# Side-chain changes in a minibinder against a MarR family regulator

The starting design is a 91-residue helical minibinder that sits against a MarR family transcriptional regulator, mainly through its third helix. All effects on binding described here, like the structures, are computed predictions and were not measured in a laboratory.

Target sequence: MIRPMAASPGAELALLLLTGFHSMTDEVIAELAKRGHDGVRPVHEFALRAIDAGAETASDLGRRMDVSKQAAAKTITALQRLEYVVREADPDDARRKRLRVTPRGHEMMALGGELFDRVRDRWAAQIGDRRLKDLESDLARLTGRPPVGTDALARLDDGRPPEPE

Starting design: MSEEEREEDRQLLNAILGAESLYFGEKAKELSPKSREEFERKERRFVRMVRRLYESGDLRGGLRKIFMNFLFLESDLDEIREKDEREREEE

On helix 3, binder F67, M68, F70, L71 and F72 cover a nonpolar surface formed by target L18, F21, V43, F46, M65, V67 and A71. At one end, binder R64, K65 and N69 gather around target D66. At the other, binder D78 and E82 form salt bridges with target R41, and binder D76 and E79 with target K74. From helix 1, binder A15, A19 and Y23 rest on target A11, L15 and H22, respectively. Each design is made from, and compared with, the best so far, called the reference. All changes are in the binder.

1. The first design combines E43->D, F70->Y and E79->D. Binder E43, on helix 2, has no lasting target contact, F70 lies against target L18, and E79 pairs with target K74. The predicted interface is plausibly more stable, and this design becomes the reference. The binder shifts: its Y70 hydrogen-bonds to target H22, D79 pairs with both target R41 and K74, and D43 stays out of contact. Binder L71 also reaches target V43, and binder S75 hydrogen-bonds to target R41. The added polar links may explain the gain, though no single change can be credited.

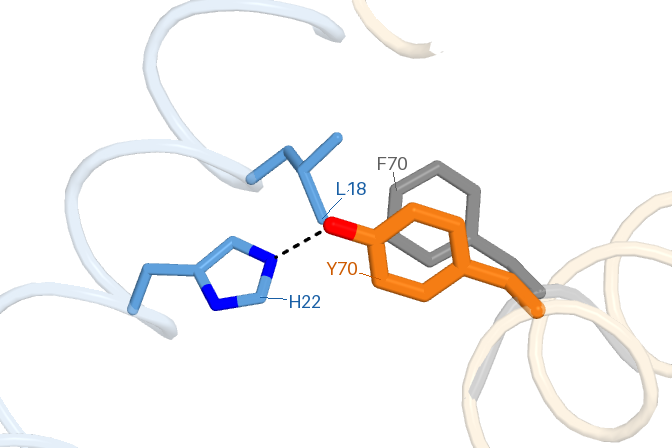
F70->Y near target L18 and H22, with the old side chain in gray, the new one in orange and target residues in blue. Throughout, dashed lines are the polar contacts of just the one model drawn; the description keeps to bonds found in a majority of the models.

2. This design carries Q11->M, K65->Q and F72->W. Binder Q11, on helix 1, is off the interface, K65 leans on target D66, and F72 sits among target V43, M65, V67 and A71. As a result of the changes, much predicted affinity is lost, and the reference stands. Binder M11 grazes target S8, and Q65 stays on target D66. W72 keeps the old contacts and adds a hydrogen bond to target T75, but binder L71 leaves target V43. The larger ring may disturb neighboring packing, although its effect is not isolated.

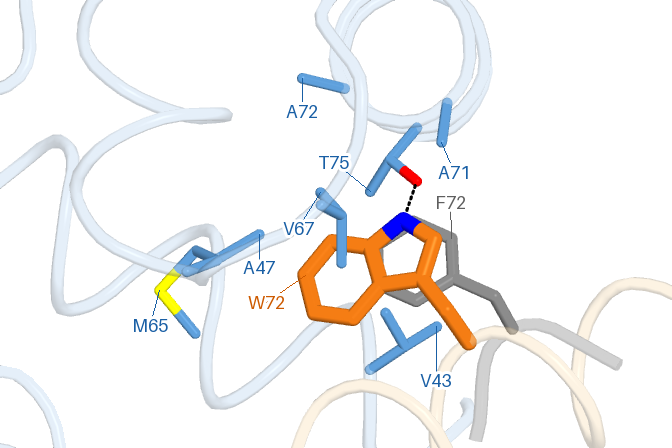
F72->W among target V43, M65, V67, A71 and T75.

3. The changes are A19->K, L71->F and S75->A. Binder A19 touches target L15, L71 contacts target F21, V43 and F46, and S75 hydrogen-bonds to target R41 while resting on V43. The prediction flags a possible large affinity loss, and the design is dropped. The binder cannot be placed reliably, so there are no new contacts to interpret. A charge beside leucine, a bulkier core residue and a missing hydroxyl are all candidate causes.

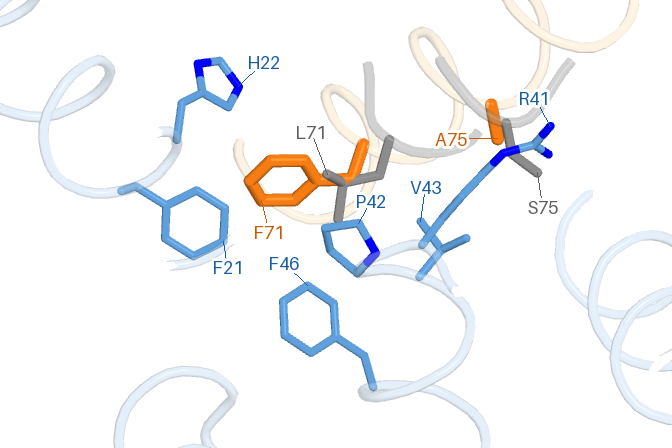
L71->F and S75->A with target F21, R41, V43 and F46.

4. D78->M replaces a binder aspartate that lies against target R41 and forms a salt bridge with it. The variant is predicted to perform on par with the reference, which is kept. Methionine retains the packing without the charge pairing. This salt bridge seems dispensable, perhaps because binder D79 and E82 also engage that arginine.

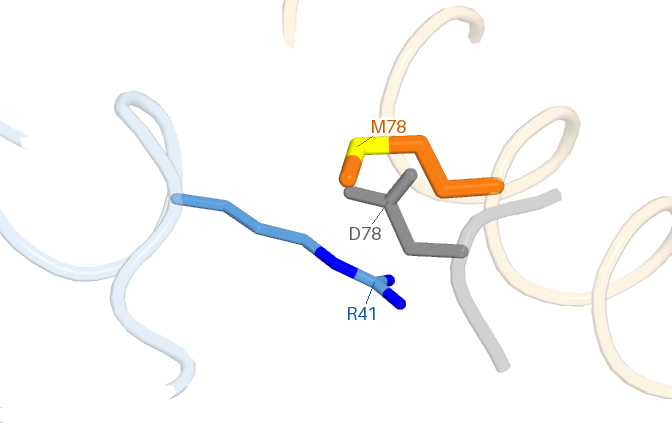
D78->M beside target R41.

5. R64->K alters a binder arginine that hydrogen-bonds to the backbone of target R64 and A154 and rests on target L156. The modelled interface is plausibly as stable as before, and the change is not adopted. Lysine bonds to the backbone of target R64 and L156, suggesting that another long, positive hydrogen-bond donor can do the job.

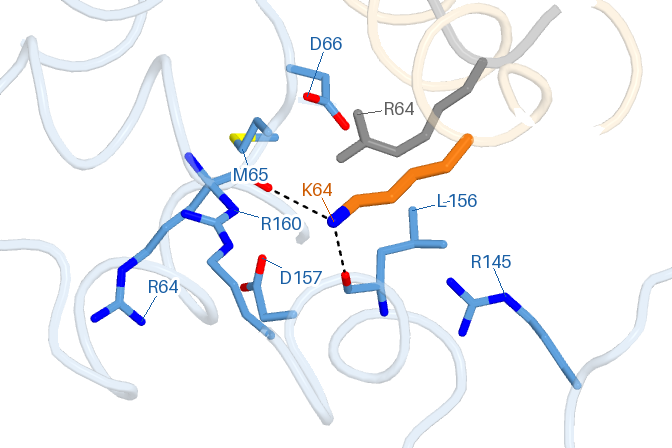
Binder R64->K near target R64, D66 and L156.

6. This design combines Y23->K, F67->Q and D78->E. Binder Y23 lies on target H22, F67 on target F21 and F46, and D78 pairs with target R41. A large amount of predicted affinity is lost, so the reference remains. Binder K23 only brushes target H22, Q67 has no stable partner, and E78 touches target R41 without a salt bridge. Binder R64, Y70 and L71 also lose their respective links to the target R64 backbone, H22 (the hydrogen bond) and V43. Removing aromatic packing is a likely cause, since the salt bridge at position 78 was expendable in design 4.

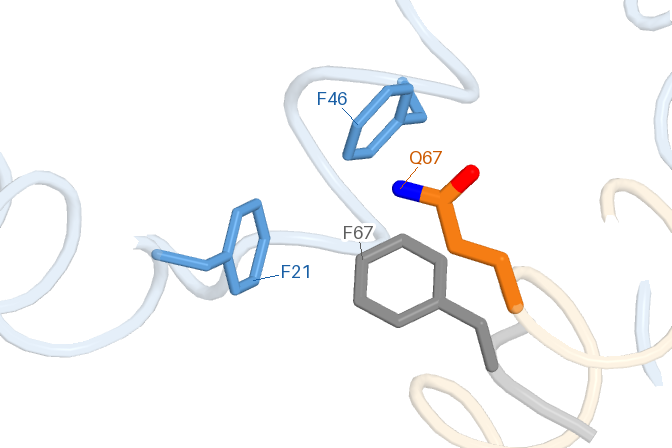
F67->Q facing target F21 and F46.

7. The changes are Q11->N, R64->P and S75->E. Binder Q11 has no regular partner, R64 holds the target backbone and L156, and S75 meets target R41 and V43. The prediction flags a possible affinity loss, and the design is set aside. In a shifted pose, binder E75 keeps the backbone bond to target R41 and adds hydrogen bonds to target H44 and T75, while binder K65 pairs with target D66. Neither N11 nor P64 engages the target. Proline cannot donate hydrogen bonds and may strain the helix, which could outweigh the added contacts.

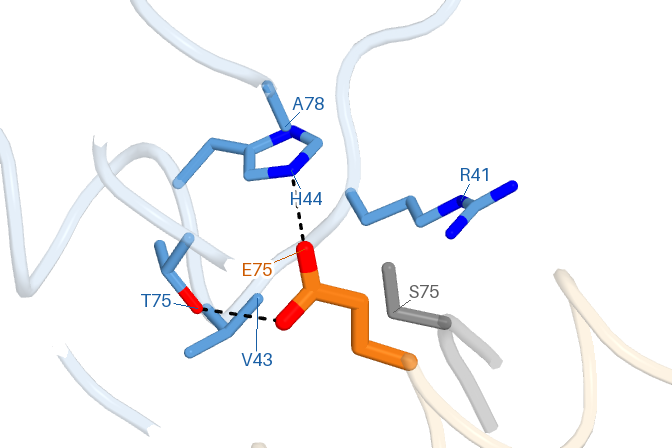
S75->E with target R41, V43, H44 and T75.

8. This design carries A15->Y, Y23->E and D78->W. Binder A15 skims target A11, Y23 rests on target H22, and D78 pairs with target R41. The variant is predicted to perform worse than the reference and is not kept. Binder Y15 reaches target E12 and L15, W78 lies on target R41, and E23 hardly meets target H22. Binder Y70 loses its hydrogen bond to that histidine, binder R64 leaves target L156, and L71 trades target V43 for P42. Weaker support around target H22, also seen in design 6, may contribute.

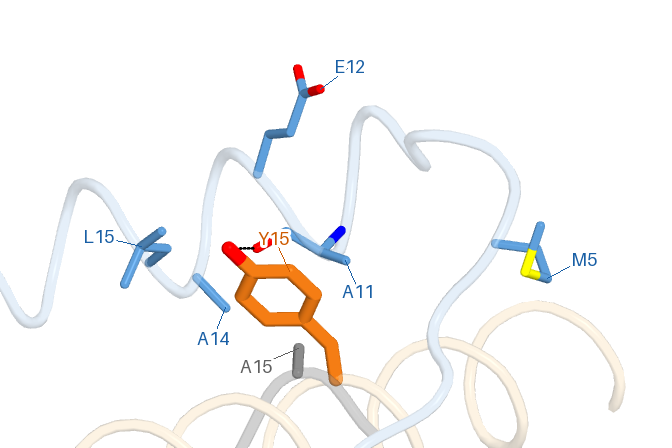
A15->Y near target A11, E12 and L15.

9. L71->F, F72->V and E74->I all fall on helix 3. Binder L71 contacts target F21, V43 and F46, F72 contacts target V43, M65, V67 and A71, and E74 grazes target H22. The computed interface is plausibly as stable as before, leaving the reference in place. F71 spreads over target F21, H22, P42 and F46, V72 touches only target V67 and A71, and I74 stays marginal. Binder N69 gains contact with target V67. The changes may each be neutral, or their effects may cancel.

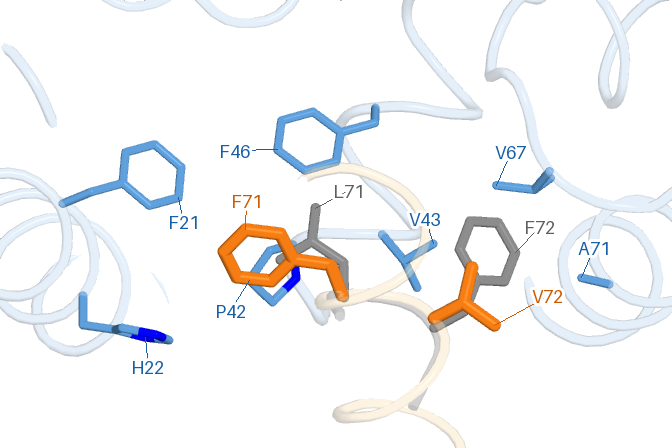
L71->F and F72->V against target F21, P42, F46, V67 and A71.

10. The changes are A19->M, R64->I and S75->A. Binder A19 touches target L15, while binder R64 and S75 hydrogen-bond to the target backbone and target R41, respectively. Predicted affinity falls steeply as a result, and the reference holds. M19 covers target A14, L15 and L18, but I64 and A75 make only glancing contact with target A152 and V43, and binder L71 slips off V43. Extra packing on helix 1 apparently cannot replace hydrogen bonds lost on both sides of the nonpolar core.

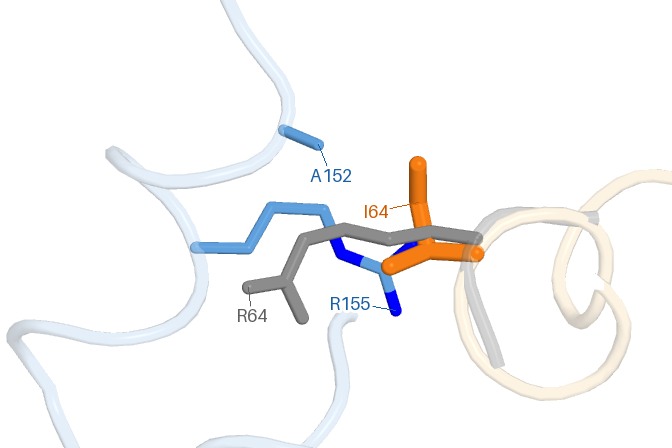
R64->I near target A152 and R155, with the old binder laid onto the new pose.

11. D79->Y replaces the binder aspartate that bridges target R41 and K74. The prediction flags a possible large affinity loss, and aspartate is retained. Tyrosine finds no lasting contact, and binder S75 and E82 lose their bonds to target R41. Binder K27 and K42 now lie near the like charges of target R41 and K74, respectively. The carboxylate therefore appears to organize this whole polar region.

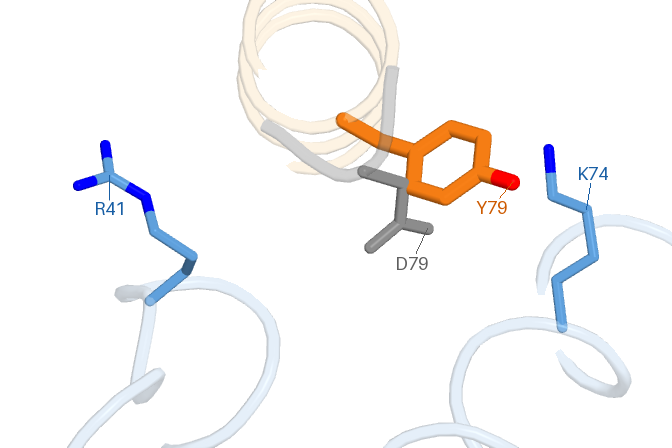
D79->Y with target R41 and K74.

12. F72->V is made alone, at the binder phenylalanine that sits among target V43, M65, V67 and A71. The variant is predicted to perform better than the reference and replaces it. Valine touches only target V67 and A71, but binder N69 now meets target V67, and binder L71 meets target P42. A smaller side chain probably lets its neighbors settle against the target. This is consistent with the tryptophan in design 2 and suggests that the other changes in design 9 offset a benefit.

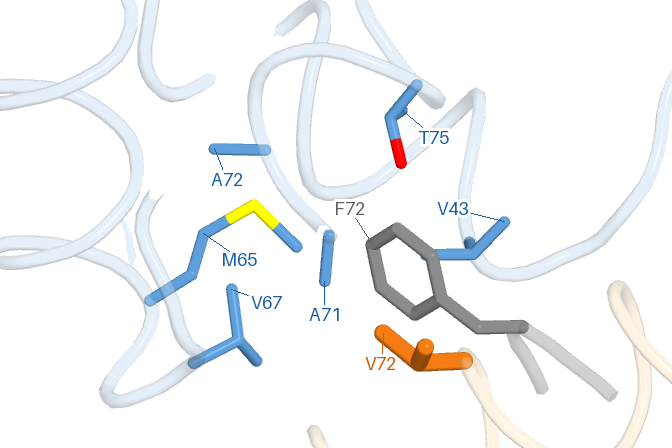
F72->V among target V43, M65, V67 and A71.

13. R64->K is applied to the new reference, where the binder arginine bonds to the backbone of target R64 and L156, rests on L156 and pairs with target D66. The predicted interface is plausibly as stable as before, and arginine stays. Lysine keeps only the bond to the target R64 backbone, so the other contacts may add little.

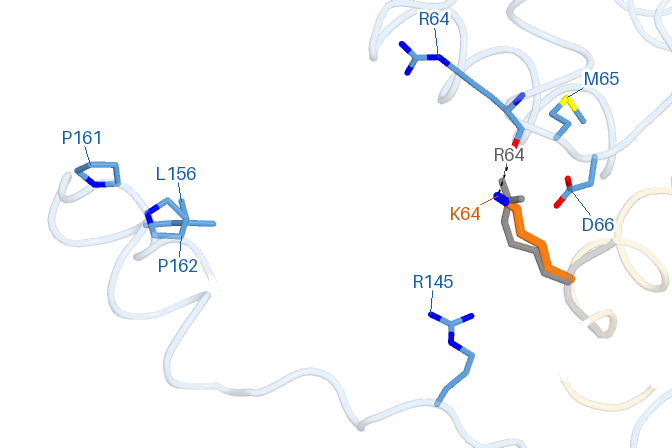
Binder R64->K beside target R64, M65, D66 and L156.

14. This design combines E20->Q, Y23->V and E74->H. Binder E20 has no settled contact, Y23 lies on target L18 and H22, and E74 brushes target H22 and P42. Predicted affinity is lost, and the changes are discarded. V23 keeps target L18 but not H22, while Q20 and H74 have no consistent partner. Losing the ring beside the histidine is again a plausible cause, although the other changes may share in it.

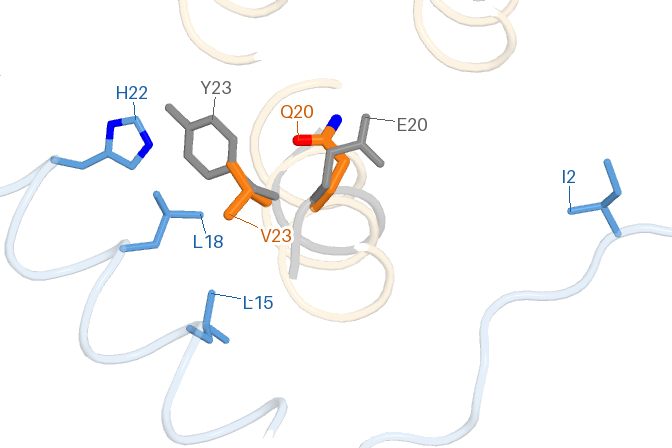
Y23->V and E20->Q near target L15, L18 and H22.

15. L22->Y alters a helix 1 leucine that touches target M5 and L15. The prediction flags a possibly neutral change for affinity, and the reference is retained. Tyrosine keeps target L15 and gives up M5, suggesting that this edge of the site accepts either side chain.

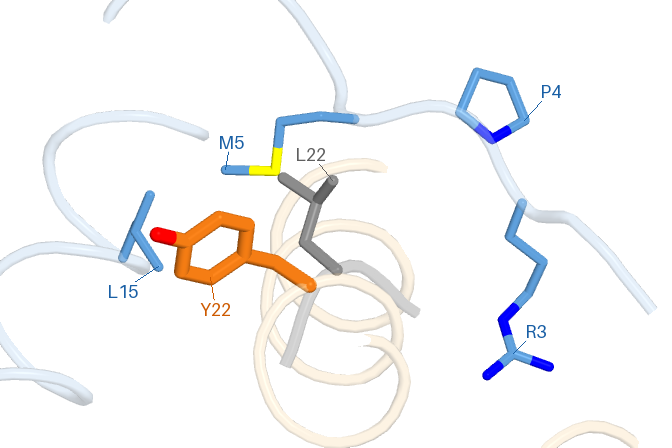
L22->Y near target P4, M5 and L15.

16. E3->P changes a residue at the start of helix 1 that makes no sustained target contact. The variant is predicted to perform on par with the reference and is not carried forward. Proline is also off the interface and is often tolerated in a helix's first turn. Binder Y23 gains a hydrogen bond to target H22, which no contact at position 3 explains.

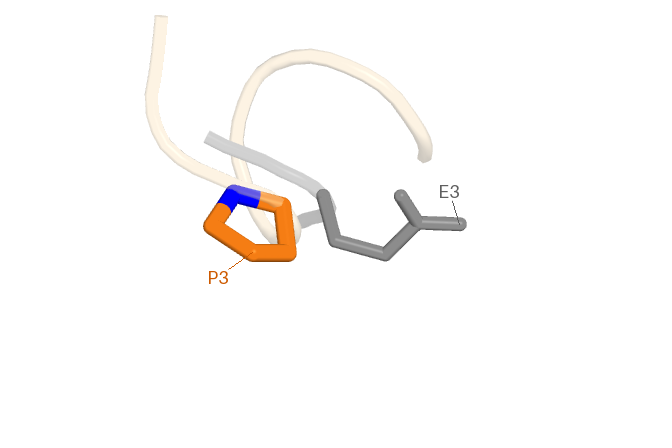
E3->P, with no target residue close enough to be drawn.

17. S21->G removes a helix 1 side chain with no regular target partner. The modelled interface is plausibly as stable as before, and the reference is unchanged. Glycine makes no lasting contact either, so the position probably contributes little to the interface.

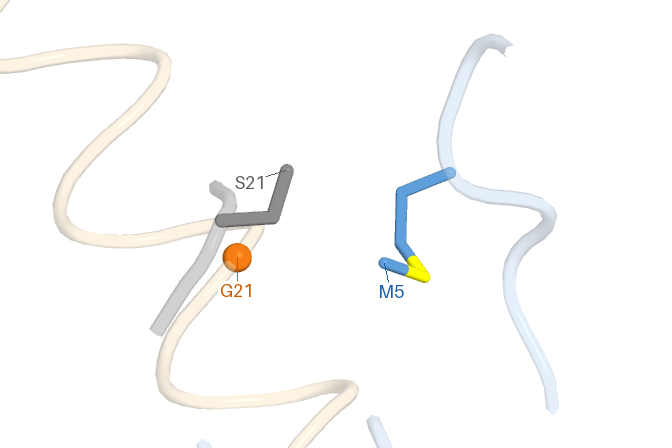
S21->G near target M5.

The best design overall is design 12, which carries E43->D, F70->Y, F72->V and E79->D. It is predicted to be far better than the starting design, and its interface is modelled with confidence.

Final design: MSEEEREEDRQLLNAILGAESLYFGEKAKELSPKSREEFERKDRRFVRMVRRLYESGDLRGGLRKIFMNYLVLESDLDDIREKDEREREEE

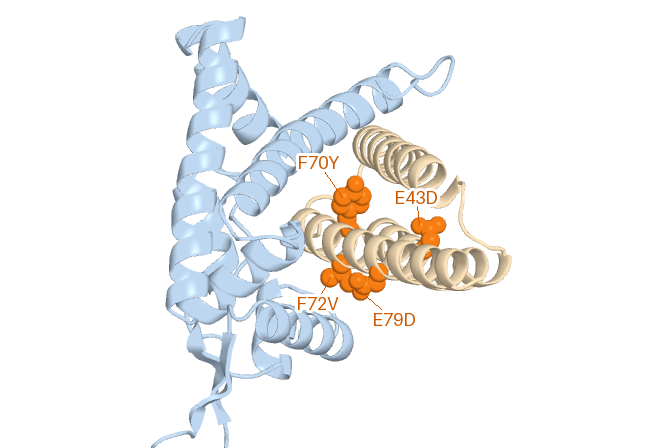
The final complex, with the target in pale blue, the binder in pale orange and side chains that differ from the start as orange spheres.

Against this target, the predictions favor a helix with a nonpolar center and polar anchors on either side. In the center, binder F67, M68 and L71 cover the surface around target F21 and F46, while position 72 does better with a compact valine than with phenylalanine against target V67 and A71. Tyrosines at binder positions 23 and 70 appear to suit target L18 and H22, although that evidence comes from combined changes.

At one end, the predictions favor arginine or lysine at binder position 64 to reach the target backbone. At the other, they favor an acid at position 79, with aspartate bridging target R41 and K74, accompanied by binder S75, D76 and E82. Binder positions 3, 21, 22 and 78 each tolerate the single change tried. The clearest thing to avoid is trading the acid at 79 for a bulky neutral ring. Less certainly, the predictions also disfavor enlarging 72, removing the rings at 23 and 67, and stripping the hydrogen-bond donors from 64 and 75.